Client: Which surface of dephospho-CoA kinase does this nanobody cover?

The target: MAVTVVGLTGGLASGKSTVERMLAEAGWVVCDADRAARAVVAPGSAGLAALVAAFGADILHPDGGLDRAKLREMLIQSPQVQAQVEAILHPLIFAFEEALIAAAAKANPDTLVVRSAPLMIEAGSHTRCHTLVVVDVDEERAVRRAVARGMDETQARGLLARQMGLAEKRLHADLVIDNRGGLEALRRQVEGLIARFAPD

The starting nanobody: QVQLVESGGGLVQPGGSLRLSCAASGSISNIARVGWYRQAPGEQRESVASMYLSGPSYYADSVKGRFTISRDNAKNTVALQMNSLKPEDTAVYYCHAQKYVFGFLLGYWGQGTQVTVSS

This is the structural model for those sequences.
Amino acid sequence: MAVTVVGLTGGLASGKSTVERMLAEAGWVVCDADRAARAVVAPGSAGLAALVAAFGADILHPDGGLDRAKLREMLIQSPQVQAQVEAILHPLIFAFEEALIAAAAKANPDTLVVRSAPLMIEAGSHTRCHTLVVVDVDEERAVRRAVARGMDETQARGLLARQMGLAEKRLHADLVIDNRGGLEALRRQVEGLIARFAPD
Amino acid sequence: QVQLVESGGGLVQPGGSLRLSCAASGSISNIARVGWYRQAPGEQRESVASMYLSGPSYYADSVKGRFTISRDNAKNTVALQMNSLKPEDTAVYYCHAQKYVFGFLLGYWGQGTQVTVSS
């Protein structure tokens, strides 16, 4: 009856999006928090219109899209802005995700859902999932992968220092996917996760 | 406007104790994650201890059993009790608070307080 929701999180260059793709290929419904947040404030959306009504058009880039850097500055300086943004966006994100799940459940009543977010533990939303999965890679591999993608090493290490470390993330995890190996090692672990939630 | 102000640092002998305190300004109404970080000269800033409103508190392996993080929600303060101090604990200690708002992780840092454990 109730849809089982698995939480999926991971830090810089952990491979979370690769795990997402593998779960989607297995028929799981992916609720990607970054995608939902962008959709509800996309140009022409009710969410963006409501933000403009609340804060004025100065929160927009010239192309009409939301200037996220400007909004972040406003949020960091004002608890009142934080409350207004939460009141506007929370119901829209909830409705977006519910519609996605409902459509999938209509097509397949046994649907499993993965809710994926890079900051799930920091947001506290991990406590609302049936199971929290952390995709994990050690800091040195994370830096190497980020540098291989063109990031400066000092920048990569700075970003890692700002995020929750591996040991702290593991404290919250029900399951850990170890992405220190190659793609095939990752696939085997994802297959194990899928098997854990397979119907009897 | 969010300010975090640390106090309680100083010079202490090995084996001694200090209690750090961090007062948050009244402009933060909810702090989901609070913690202490430290940075020794030439090192990167590292997490020492953290806690959420609920769930387990985190401690770095190097301080586990010696340090205790706590918070007083009525006074909007965070404390770090540091016992059995070692020269390796010498660092600037920073109070840190985090709040998540729909895709934004808002972070606030104190100015730091020096802890020196002389050997």

Consultant: A mostly helical one, with each chain numbered sequentially. The binder's CDR3 lies against target residues from R68 to I93 and around L119 to A123. CDR1 and CDR2 meet the patch around target E168, L171 and H172. All the structures and binding outcomes here are computed, not measured.

Client: Is the binder mutation R33→H neutral for binding?

Consultant: No, it's predicted to be detrimental. R33 in CDR1 forms a salt bridge with target E168. Histidine is shorter and mostly uncharged, so it probably cannot keep that pairing, and the variant has no reliable pose.

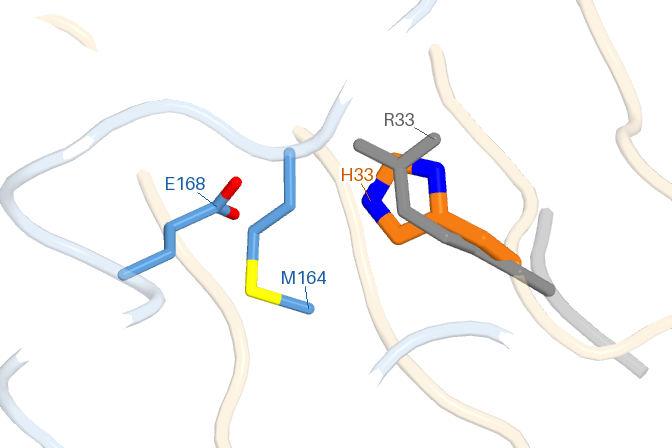
R33→H beside target M164 and E168, with the old side chain gray, the new one orange and target residues blue. Here and below, any dashes link polar atoms that lie close in one sampled model; the text goes by what most predictions agree on, which may be fewer bonds.

Client: I'm worried about Y100→Q. Should I be?

Consultant: Yes, binding is predicted to worsen. Y100 in CDR3 rests against target L119 and A123. Polar glutamine may suit that greasy spot poorly, though its placement is uncertain.

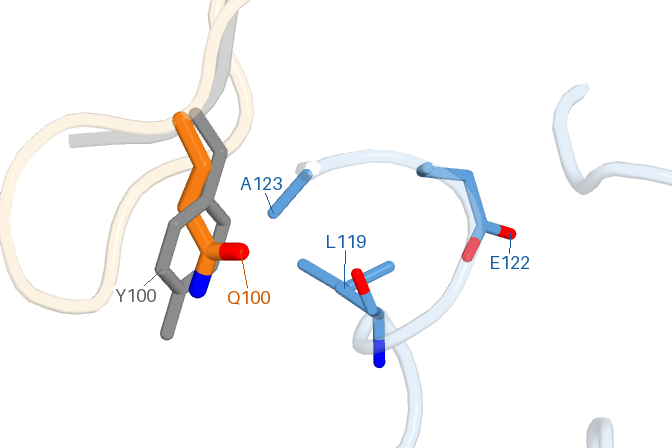
Y100→Q with target L119, E122 and A123.

Client: What does K99→P/L105→A do?

Consultant: Decline, as modelled. In CDR3, K99 hydrogen-bonds to target Q82, while L105 touches target L119 and E122 and bonds to R72 through its backbone. Proline constrains the loop and alanine removes bulk. No dependable pose emerges, and either could be responsible.

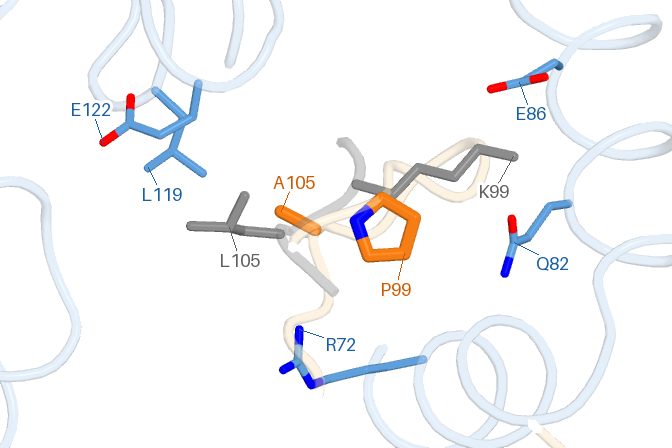
K99→P/L105→A laid onto the earlier pose, with target R72, Q82, L119 and E122.

Client: Will the target be bound less tightly after Y52→H?

Consultant: No, far more tightly, by prediction. Y52 in CDR2 leans on target I121, M164 and H172. Histidine keeps the H172 contact and hydrogen-bonds to the I121 backbone, so a smaller, polar ring seems to fit better. This becomes the running best.

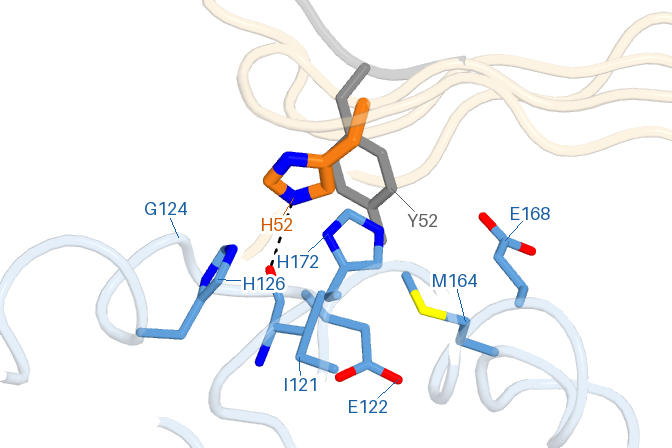
Y52→H with target I121, M164 and H172.

Client: Would you expect F102→D to loosen the hold?

Consultant: Yes, the predicted hold loosens greatly. F102 in CDR3 nestles among target A37, V40, V41, V85, L89 and I93. Burying a charge in such a hydrophobic pocket is costly, which probably explains why no convincing pose remains.

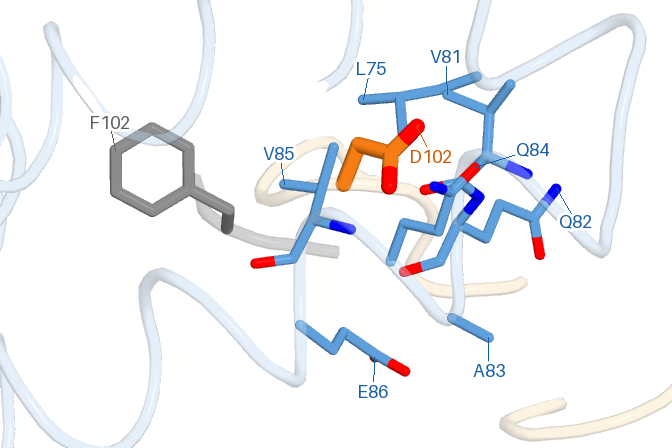
F102→D laid onto the earlier pose, with target L75, Q82, V85 and E86.

Client: Is G55→E/F102→D neutral?

Consultant: No, it's computed to be very detrimental, with no trustworthy pose. G55 in CDR2 only grazes target H172. Since F102→D alone is already so damaging, this round says little about the glutamate.

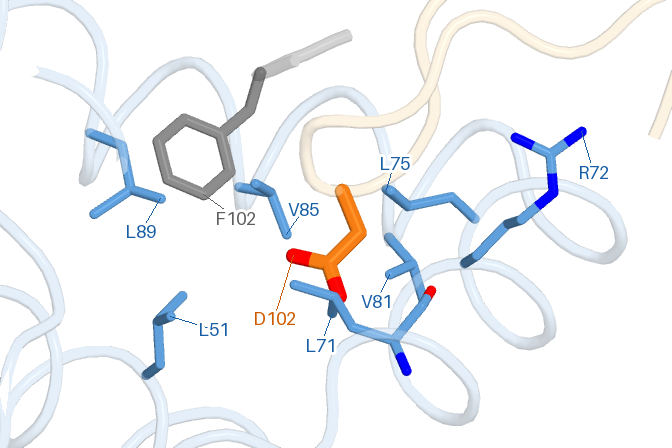
F102→D from the paired variant, laid onto the earlier pose, with target L71, V85 and L89.

Client: Should I worry about G55→I?

Consultant: Yes, predicted binding worsens greatly, and the pose becomes uncertain. The faint contact with target H172 doesn't explain that. Perhaps the loop needs glycine's backbone freedom, or lacks room for a branched side chain.

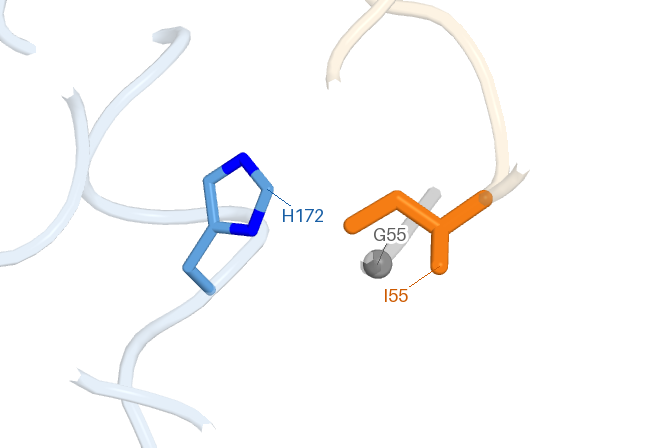
G55→I near target H172.

Client: A verdict on R33→F/S50→R?

Consultant: Decline, in the prediction. F33 gives up the salt bridge to target E168 and lies against I121, E122 and M164. In CDR2, R50 replaces serine's hydrogen bond to E168 with a salt bridge, while binder Q98 loses its bond to the target R162 backbone. Relocating the positive charge apparently doesn't compensate, though the mutations can't be judged separately.

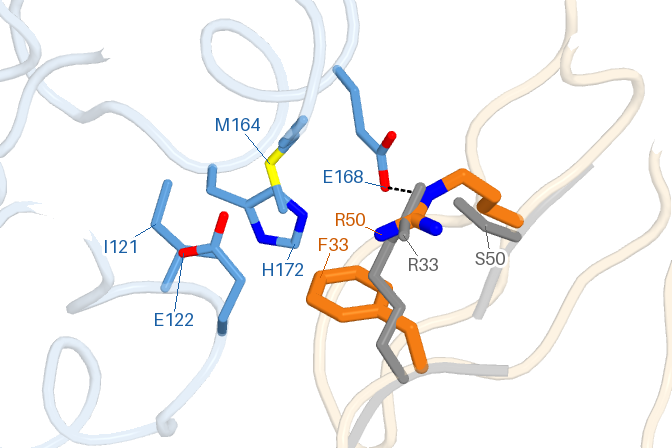
R33→F/S50→R with target I121, E122, M164 and E168.

Client: Is the target bound less tightly after R33→G?

Consultant: Yes, much less tightly in the model, with no settled pose. Glycine has no side chain to reach target M164 or pair with E168. Every replacement so far removes the charge at 33, suggesting it matters there.

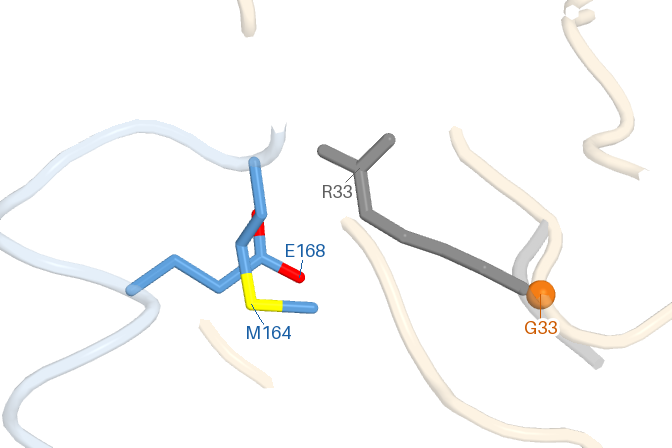
R33→G laid onto the earlier pose, with target M164 and E168.

Client: Would A32→N loosen the hold?

Consultant: No, it's predicted to tighten it. A32 in CDR1 just brushes target E122, whereas asparagine hydrogen-bonds to the backbone of E122 and A123, a likely source of the gain. Binder H52 also bonds to the E122 backbone, V101 reaches target V85, and K99 trades target Q82 for a salt bridge with E86. Binder L105 loses its bond to target R72. This is the new running best.

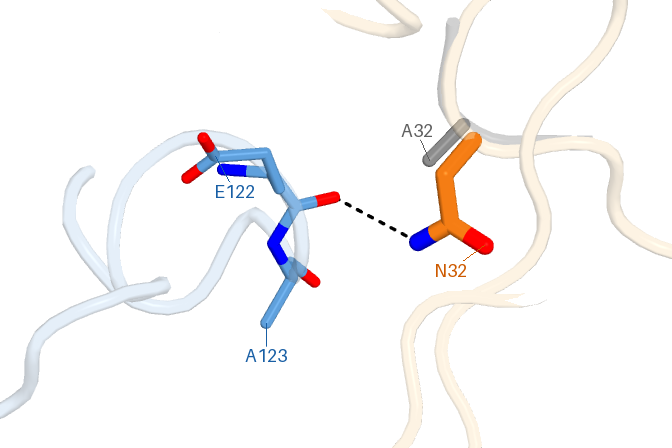
A32→N with target E122 and A123.

Client: Is L106→Y neutral?

Consultant: No, it's predicted to be strongly detrimental. L106 in CDR3 fits against target L75, I76 and Q82, while tyrosine meets R72 and I76. The larger ring may displace the loop, since binder K99 loses target E86 and binder V101 loses V85 and E86.

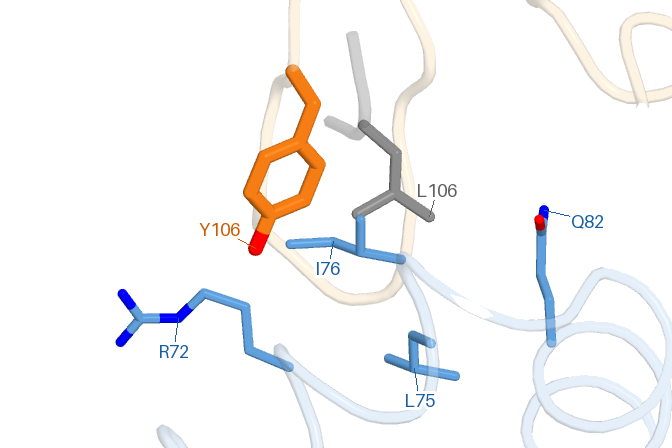
L106→Y with target R72, L75, I76 and Q82.

Client: Should P56→V/F104→I worry me?

Consultant: No, it should enhance binding, according to the model. In CDR2, valine keeps proline's contact with target L171 and adds H172. In CDR3, F104 spans target R68, L71, R72 and L75, but isoleucine keeps only R72. Binder Y100 gains target H90, while binder H52 and Y108 lose bonds to the target backbone and binder L106 loses L75. The contacts don't clearly explain the gain, and neither mutation can claim it alone. Both enter the running best.

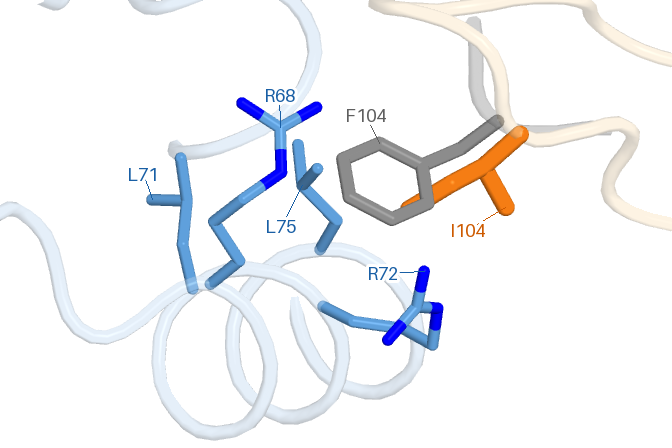
F104→I from the paired variant, with target R68, L71, R72 and L75.

Client: And K99→R?

Consultant: Unchanged, roughly, as computed. Arginine preserves the salt bridge to target E86 and also touches Q82, so either positive side chain seems to serve. Lysine stays.

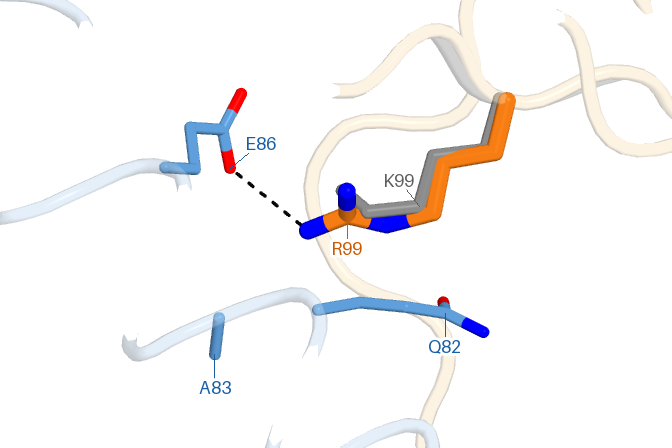
K99→R with target Q82 and E86.

Client: Will binding be less tight after N30→I?

Consultant: No, about equally tight in the prediction. N30 in CDR1 has no lasting target contact, and isoleucine merely skims target E86. The mutation isn't kept.

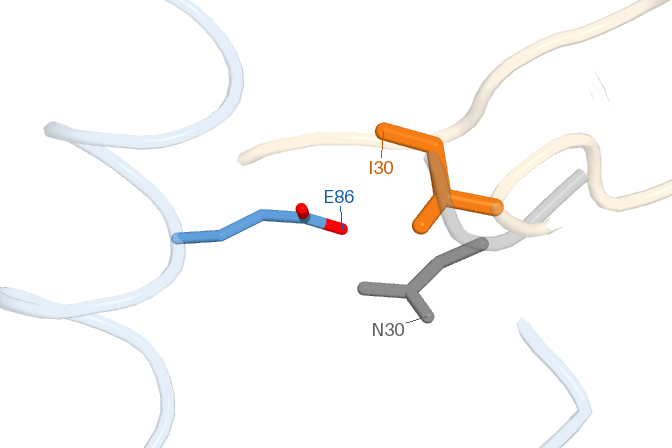
N30→I near target E86.

Client: Would you expect G107→E to loosen the hold?

Consultant: No, the modelled hold is essentially unchanged. Neither residue at this CDR3 position steadily touches the target, although binder Q98 loses its bond to target R162. Glycine stays.

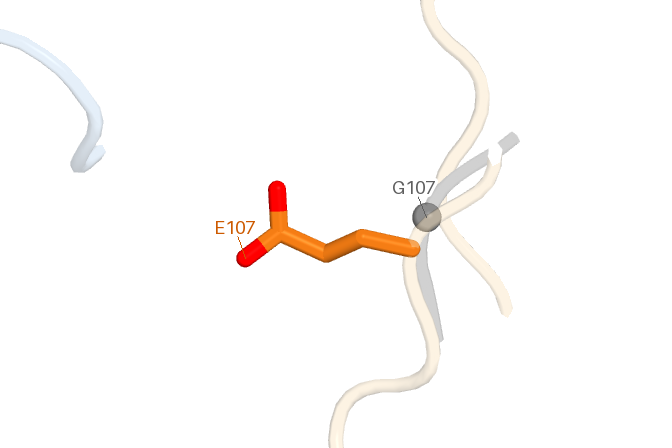
G107→E, with no target residue close enough to draw.

Client: Is L106→G neutral?

Consultant: No, the prediction is detrimental. Leucine's contacts with target I76 and Q82 vanish and the pose shifts. Binder K99 swaps target E86 for Q82, and binder Y100 and V101 lose target H90 and V85, respectively. Leucine seems to brace the loop.

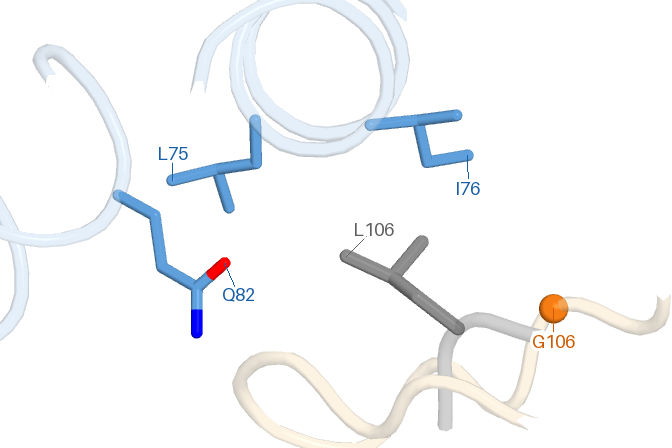
L106→G with target L75, I76 and Q82.

Client: Should I worry about L106→Y on the current running best?

Consultant: Yes, binding is again predicted to worsen. Tyrosine keeps target I76 but loses Q82, and the binder's links to target E86, H90 and V85 go, as with glycine. The site appears to need leucine's size and shape.

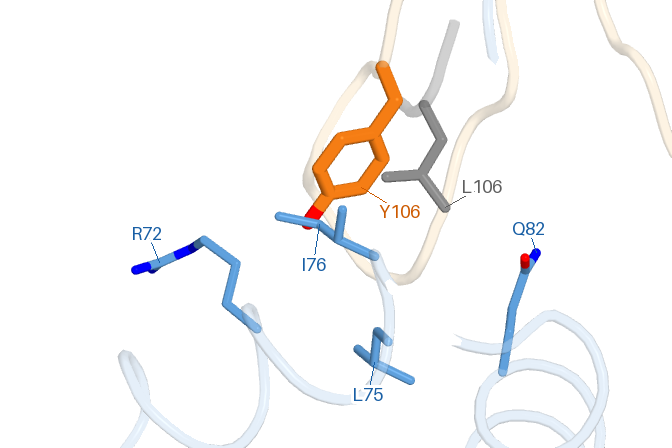
L106→Y with target L75, I76 and Q82.

Client: A verdict on Y100→V/G103→E?

Consultant: Neutral, approximately, in the model. Valine keeps target A123 and trades H90 and L119 for E122. In CDR3, G103 hardly meets target L119, and glutamate there lands near the like charge of target D34. Meanwhile binder L106 regains target L75, and binder Y108 bonds to the target I76 backbone. Gains and losses may cancel, and neither mutation is kept.

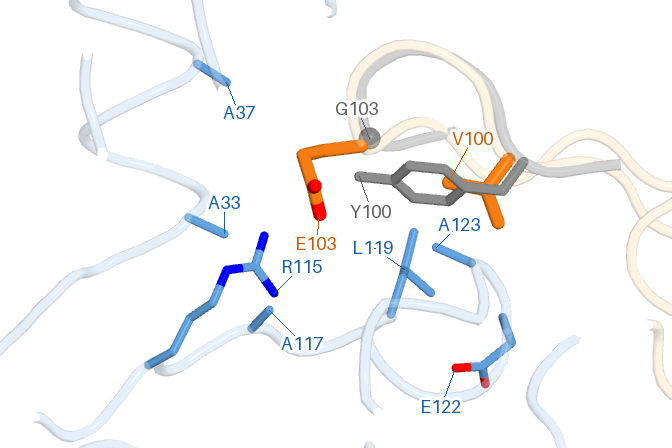
Y100→V/G103→E with target A37, L119, E122 and A123.

Client: Which design is best overall?

Consultant: The one carrying A32→N/Y52→H/P56→V/F104→I. It is predicted to bind far better than the start, with a confidently modelled interface.

Its sequence: QVQLVESGGGLVQPGGSLRLSCAASGSISNINRVGWYRQAPGEQRESVASMHLSGVSYYADSVKGRFTISRDNAKNTVALQMNSLKPEDTAVYYCHAQKYVFGILLGYWGQGTQVTVSS

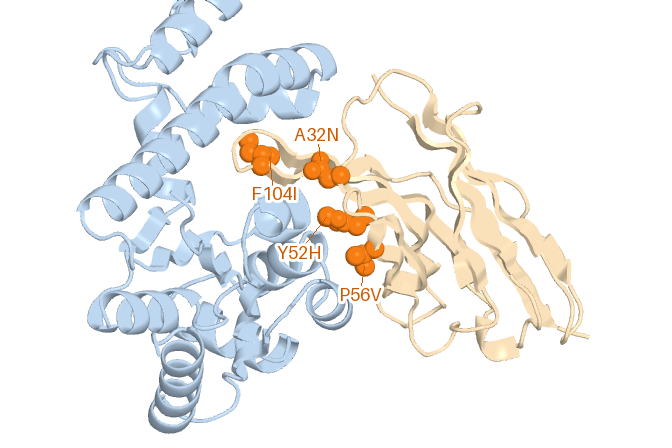
The final complex, with the target pale blue, the binder pale orange and the changed side chains as orange spheres.

Client: So what does this target want from a binder?

Consultant: The predictions favor hydrophobic CDR3 side chains against its helices: phenylalanine at binder 102 for the pocket around target V85, L89 and I93, and leucine at 106 against target I76 and Q82. They favor arginine at binder 33 for target E168, and lysine or arginine at 99 for target E86. Compact hydrogen-bonding residues, N32 and H52, suit the target backbone from I121 to A123. Binder V56 and I104 are favored as a pair, while 30 and 107 tolerate the changes tried.

The predictions argue against removing the charge at binder 33, burying an acid at 102, putting glutamine at 100 or isoleucine at 55, combining proline at 99 with alanine at 105, and replacing L106 with glycine or tyrosine.